# Nanobody variants against a Cna B-type domain-containing protein

The target is a Cna B-type domain-containing protein from Lactobacillales: SVSGTKTWDDNNNQDGIRPNSITVNLLADGQLIESKAVTQASEWKYQFTNLPKYKDGAVINYTVTEASVPNYTNTITGFNIKNSYTPEKTQVTVTKAWNDGNNQDGIRPSSIFVQLMKDGKAVEGQTLELSEANKWTGSFTDLDKKENGKAVNYTVQEMTKTEGYTVMINDTDKSNIVLTNTHTPTV

The starting nanobody, numbered sequentially along its chain: QLQLVETGGGLVKPGGSLRLSCVVSGFTIDSPSLAWVRQAPGKELEWVSSIINPLDLTYYEDSVKGRFTISTDNAKNTLYLQMSSLKPEDTAVYYCARVTGVNVRSVKSLGHWGQGTQVTVSS

Folding the sequences together gives this model.
């Protein structure tokens, strides 16, 4: 008989793209003779039984292949199949905009700090300084795009209290979150 | 020319105290985030503490929390680490650095380094 185990190297299906089933193809001397679906129900194990050992006096060379699994790269060692997938990363880019008459009243701070928020909670220590030195823009990088198969919701919150301004956020595009501070100059 | 110079290291008995200083030139310390990191013999760099100086917000690695205090003296352009209740496992070369990245708790976010000062905690 021929048996083997299917394994997954996808960080416990972090992105939720693991298929429910894969197909193992059994080849005898390079020719397809049987296929089986392998699933979680069989604990990702498979077996082919009642296989002849010899053909025309020679030992039959059994091998297996796996039908293509989108987004995964397979590695076959003997009859064991491993599929690998690296979970996706993303980033959040933040731009600070000033609506203050080009700093007419001179109250604009020299810098502000921005806190990364993940699903409504502050990510401790994930902060970003924005100033003229970086043209009021910066990015939080290397962020997990999904957890448990679901997209992570990122946004930002301004940490710096800017007296004399009101703050508006546009976070509809995570590749370009815009914090706008508005100050109407004194007349 | 940007330069960070650490001083204040030395040999101290367990339970003792030291204050490390980091004198900065080439930029003012009143606006950036700053950090202390350390490297024990044969180990990788380890983040110790950070301050977001304009906001006076401080962060500490769990093993030093309650024993170490990070602070600044902006008039002297100097960053401090007050260490108390020192343990043998605090033995390391201590470095100060400017945080240039987005995670003030990560060694990967540090851009400019001092030369280091040795702290040895031993009976």
């Amino acid at each position: 008989s021929v048996s083997g185990t299917k394994t997954w190297d996808d960080n416990n299906n972090q992105d939720g793209i693991r298929p429910n089933s894969i197909t193992v193809n059994l080849l005898a001397d390079g020719q397809l003779i049987e296929s089986k679906a392998v699933t979680q129900a069989s604990e990702w194990k498979y077996q082919f039984t009642n296989l002849p050992k010899y053909k025309d006096g020679a030992v039959i060379n059994y091998t297996v292949t796996e039908a293509s699994v989108p987004n995964y790269t397979n590695t076959i060692t003997g009859f064991n199949i491993k599929n690998s997938y690296t979970p996706e990363k993303t980033q959040v880019t933040v731009t600070k905009a000033w609506n203050d008459g080009n700093n007419q009243d001179g109250i604009r701070p020299s810098s502000i700090f921005v806190q990364l928020m993940k699903d409504g909670k502050a990510v401790e220590g994930q902060t970003l300084e924005l100033s003229e030195a970086n043209k009021w823009t910066g990015s939080f990088t290397d962020l997990d795009k999904k957890e448990n198969g679901k997209a992570v919701n990122y946004t930002v919150q301004e940490m710096t209290k800017t007296e004399g301004y009101t703050v508006m956020i546009n976070d509809t595009d995570k590749s370009n979150i815009v914090l706008t501070n508005t100050h109407t100059p004194t007349v | 020319q940007l330069q960070l110079v650490e001083t204040g290291g030395g040999l101290v008995k367990p339970g003792g105290s030291l204050r490390l200083s980091c004198v900065v030139s080439g930029f003012t310390i009143d606006s950036p985030s700053l950090a202390w990191v350390r490297q024990a013999p044969g180990k990788e760099l380890e983040w110790v503490s950070s301050i977001i100086n304009p906001l006076d917000l401080t962060y500490y690695e769990d093993s030093v929390k309650g024993r170490f205090t990070i602070s600044t003296d902006n008039a002297k352009n100097t960053l401090y680490l007050q260490m108390s209740s020192l343990k043998p496992e605090d033995t390391a070369v201590y470095y100060c650095a400017r945080v240039t990245g987005v995670n003030v708790r990560s060694v990967k976010s540090l851009g400019h380094w001092g030369q280091g000062t040795q702290v040895t905690v031993s009976s």

All structures and changes in binding described here are computed, not measured in the lab.

## 1. R105K

The R105K variant is a keeper: it is predicted to bind better than the starting design and becomes the reference, the best design so far. Arginine at this CDR3 position lies against target E124 and G125 and forms a salt bridge with E124. Lysine keeps the positive charge and does the same things, so the contacts do not explain its advantage.

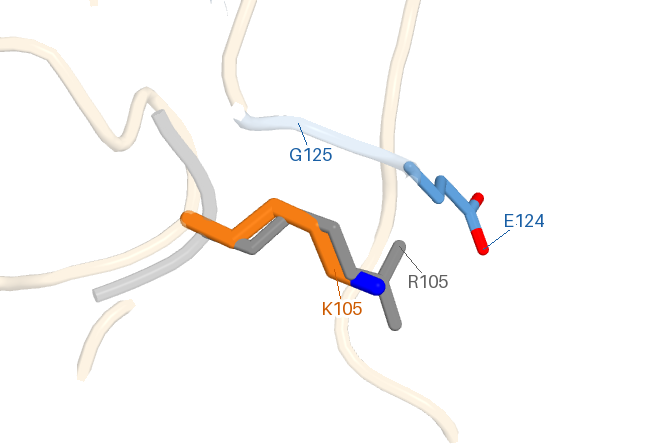
R105K beside target E124 and G125, with the old side chain in gray, the new one in orange and target residues in blue. Dashes in these pictures mark polar contacts in a single prediction; some don't hold up in repeat predictions, and the text doesn't count them.

## 2. R98Y

After R98Y, the binder is expected to hold the target far more loosely than the reference does, so arginine stays. R98, in CDR3, only grazes target E129, and with tyrosine the binder cannot be placed reliably. Losing a positive charge near the glutamate may be responsible, or the rigid ring may not fit where a flexible chain does.

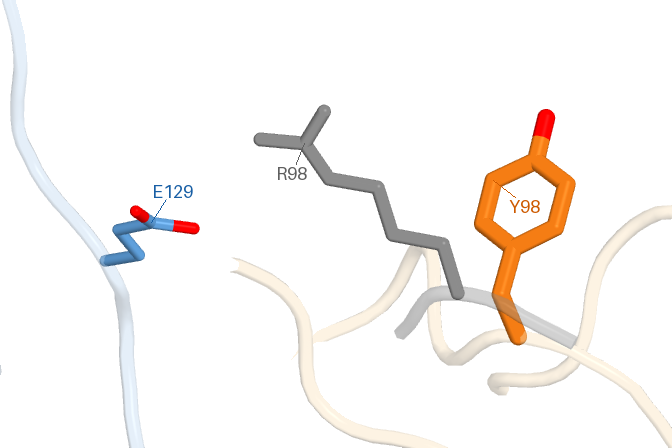
R98Y, shown with target E129.

## 3. S31G

Let's talk about S31G. It helps predicted binding and joins K105 in the reference. The CDR1 serine brushes target S110, S111, F113 and E129, while glycine keeps only the faint contacts with F113 and E129. Since no new interaction appears, the benefit may come from relieving slight crowding, or from backbone angles that glycine adopts more easily.

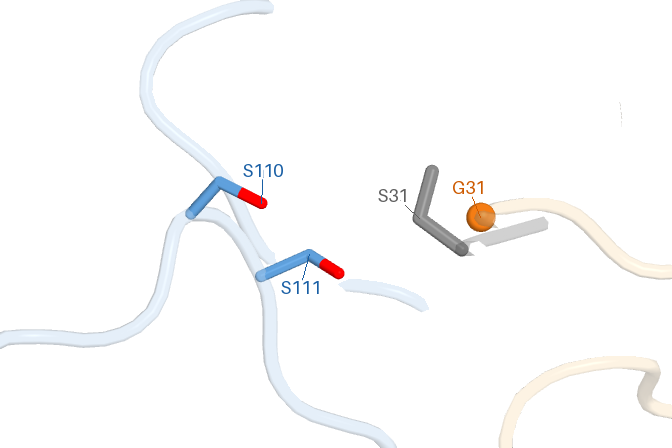
S31G, shown with target S110 and S111.

## 4. G101P

Set against the reference, the G101P variant is inferior in modelled binding and is not kept. G101, in CDR3, makes only glancing contact with target T127. Proline rests against target E129 and forms a backbone hydrogen bond with it, and binder N103 gains a backbone bond to target T127. However, binder V102 loses both its own backbone bond to T127 and its packing against target L128. The constrained proline seems to change how the loop pairs with this target strand, at a cost the new contacts do not repay.

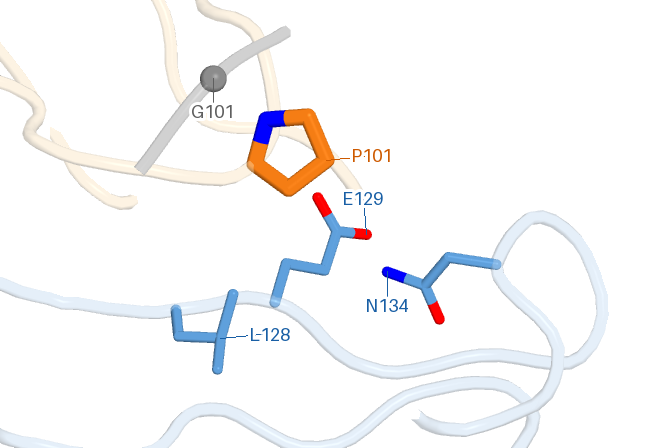
G101P with target L128, E129 and N134, the old binder laid onto the new pose.

## 5. V102Q

Next is V102Q, a predicted improvement on the reference, and it is carried forward. Valine in this CDR3 position packs against target L128 and F140. Glutamine gives up L128 but retains F140 and the backbone bond to target T127, and adds hydrogen bonds to target Q126 and T141, including the backbone of T141. Binder R98 also gains a salt bridge with target E129. An amide plausibly suits this site because it can lie along the hydrophobic surface and still reach polar groups at its rim.

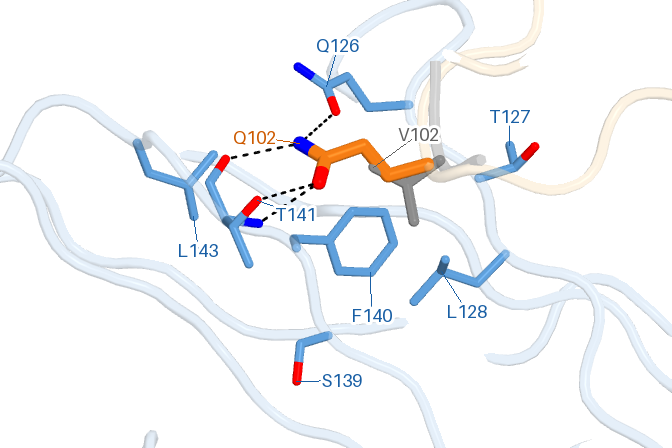
V102Q among target Q126, T127, L128, S139, F140, T141 and L143.

## 6. L57Q

According to the prediction, the L57Q variant binds about as well as the reference, which keeps its leucine. L57, in CDR2, only skims target M159. Glutamine finds no lasting partner on the target, while binder I52 now packs against M159. Position 57 appears peripheral enough to accept either a hydrophobic or a polar side chain.

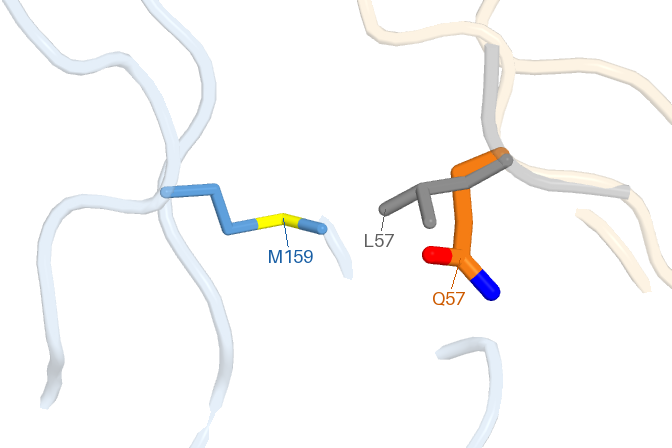
L57Q, shown with target M159.

## 7. K105S

The K105S variant is one to drop, with far worse predicted binding. Lysine packs against target E124 and G125 and pairs its charge with E124, whereas the short, neutral serine retains only a trace of contact with G125. Together with the arginine result, this suggests that the position needs reach and positive charge, although serine removes both at once and cannot separate them.

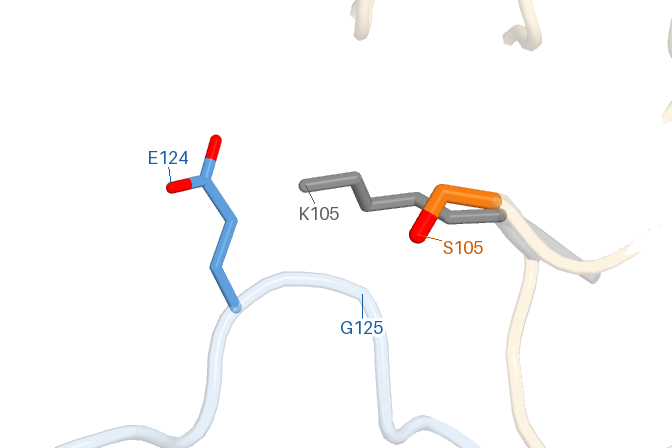
K105S, shown with target E124 and G125.

## 8. Q102N

After Q102N, the binder is predicted to hold on about as tightly as the reference does, and glutamine stays. Asparagine preserves the backbone bond to target T127 and the packing against F140. One methylene shorter, it loses the hydrogen bonds to target Q126 and T141, but bonds to the backbone of S139 and contacts L128. Those particular glutamine bonds therefore look replaceable. What both amides offer over valine is a side chain that can hydrogen-bond near F140.

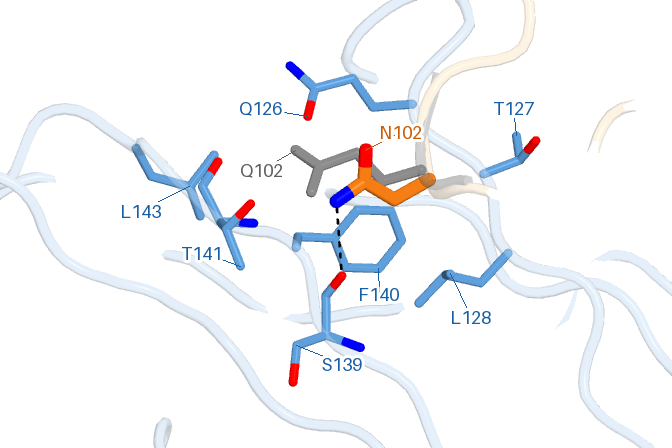
Q102N among target Q126, T127, L128, S139, F140, T141 and L143.

## 9. S33H

Now consider S33H. It badly hurts predicted binding and is discarded. This CDR1 serine lightly touches target F113 and E129, and the histidine variant has no dependable pose from which to read contacts. A likely explanation is that there is too little room for an imidazole ring. A residue can make little contact and still need to be small.

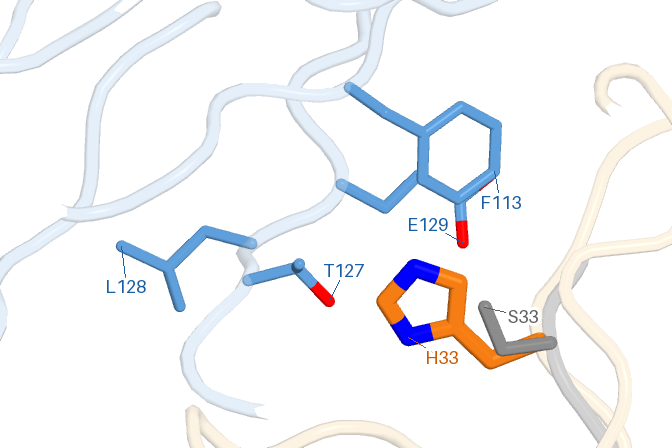
S33H, shown with target F113, T127, L128 and E129.

## 10. V104P

Compared with the reference, the V104P variant is far inferior in computed binding, so valine remains. V104, in CDR3, sits against target G125, and their backbones share a hydrogen bond. With proline, the binder's placement becomes uncertain. Proline has no backbone NH to donate and restricts the shape of the chain, and either property could disrupt this pairing.

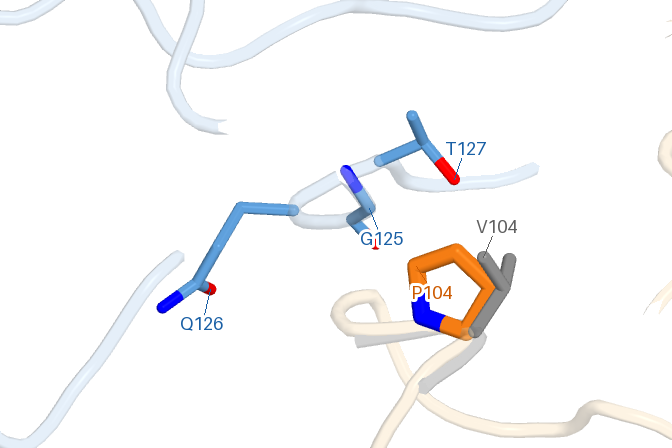
V104P with target G125, Q126 and T127, the variant laid onto the earlier design's pose.

## 11. Y59Q

Next comes Y59Q, a large predicted regression from the reference, and it is set aside. The CDR2 tyrosine lies against target E124, the same residue that binder K105 engages. The glutamine variant yields no trustworthy arrangement of the complex. The broad aromatic ring may provide a packing surface that a smaller, flexible amide cannot, though this contact alone does not clearly account for so large a loss.

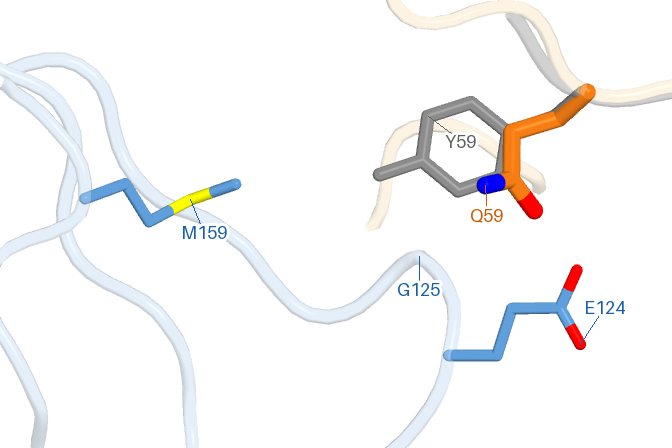
Y59Q with target E124, G125 and M159, the variant laid onto the earlier design's pose.

## 12. N103G

By the prediction, the N103G variant binds much as the reference does, and asparagine is retained. N103, in CDR3, rests against target Q126. Glycine loses that contact and makes a backbone hydrogen bond to target T127, while binder Q102 loses its own. Pairing with T127 thus passes to the neighboring residue, which may be why the side chain can go at little cost.

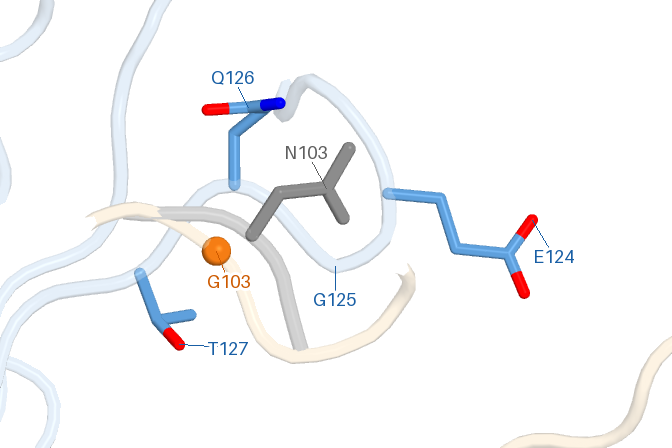
N103G, shown with target E124, G125, Q126 and T127.

## 13. G31D

The G31D variant is dropped, as it is expected to bind worse than the reference. Glycine here has only marginal contact with target S111, F113 and E129, while aspartate makes a hydrogen bond to target S110. That bond may not offset the lost backbone freedom or the cost of bringing a negative charge near E129. With both serine and aspartate ranking below glycine, this CDR1 position seems to prefer having no side chain.

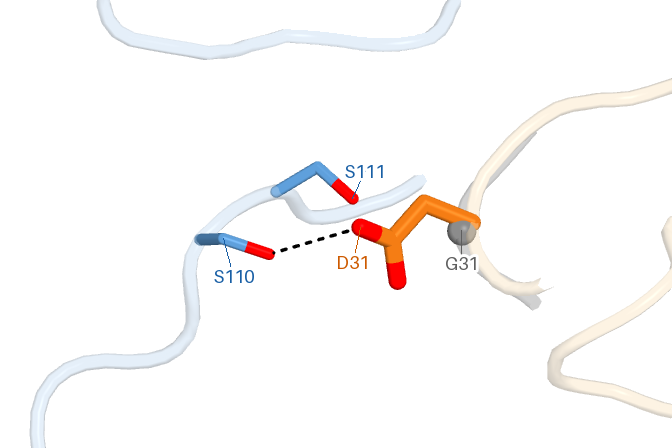
G31D, shown with target S110 and S111.

## 14. V104W

After V104W, the binder's modelled grip is far looser than that of the reference, and valine again stays. Valine combines packing and a backbone bond at target G125, whereas the tryptophan variant settles into no convincing pose. Tryptophan has the backbone NH that proline lacks, so the likely problem here is bulk: the indole may prevent the two backbones from approaching closely.

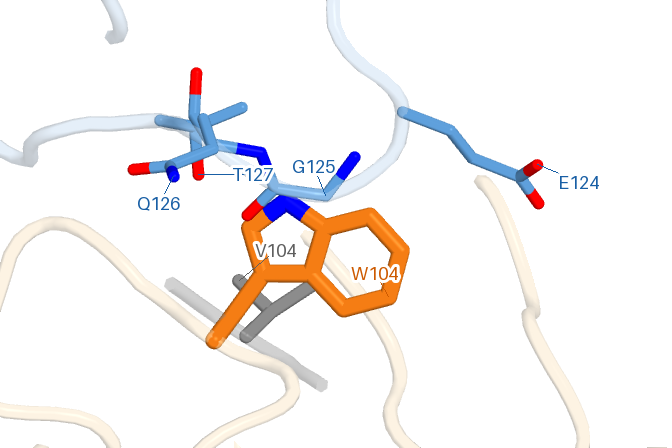
V104W with target E124, G125, Q126 and T127, the variant laid onto the earlier design's pose.

## 15. K105E

Let's turn to K105E. It severely weakens predicted binding and is not adopted. Lysine's salt bridge to target E124 and its packing against E124 and G125 disappear, glutamate makes no stable contact with the target, and the binder shifts position. Repulsion between the two carboxylates is the natural inference, consistent with lysine and arginine being favored here.

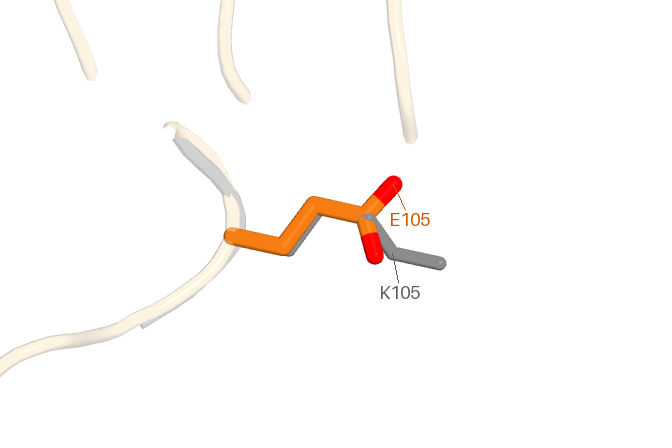
K105E with the old binder laid onto the new pose, where no target residue is close enough to be drawn.

## The best design and what the target favors

The best design is R105K/S31G/V102Q: QLQLVETGGGLVKPGGSLRLSCVVSGFTIDGPSLAWVRQAPGKELEWVSSIINPLDLTYYEDSVKGRFTISTDNAKNTLYLQMSSLKPEDTAVYYCARVTGQNVKSVKSLGHWGQGTQVTVSS

It is predicted to bind far better than the starting nanobody, with moderate confidence in the modelled interface.

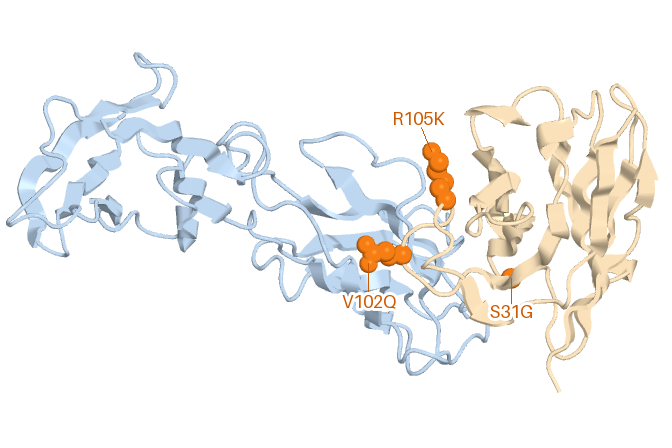
The whole final complex, with the target in pale blue, the binder in pale orange and the side chains that differ from the start as orange spheres.

The predictions favor a CDR3 that runs along the target from E124 to E129, with backbone hydrogen bonds from binder Q102 to target T127 and from binder V104 to target G125. Long, positive side chains secure both ends: binder R98 meets target E129, and position 105, with lysine preferred to arginine, meets target E124. Between them, position 102 does best with an amide, either glutamine or asparagine, and position 104 with a compact valine.

In CDR2, binder I52, P54 and L55 cover target F113, and L55 also reaches M159, although these hydrophobic positions are untested by mutation. The predictions favor keeping the aromatic binder Y59 against target E124, and keeping CDR1 small with G31 and S33. Binder positions 57 and 103 tolerate the substitutions tried.

The changes to avoid in the binder, by these predictions, are loss of the positive residue at 98 or 105, proline at 101 or 104, bulky rings at 33 or 104, glutamine at 59 and aspartate at 31.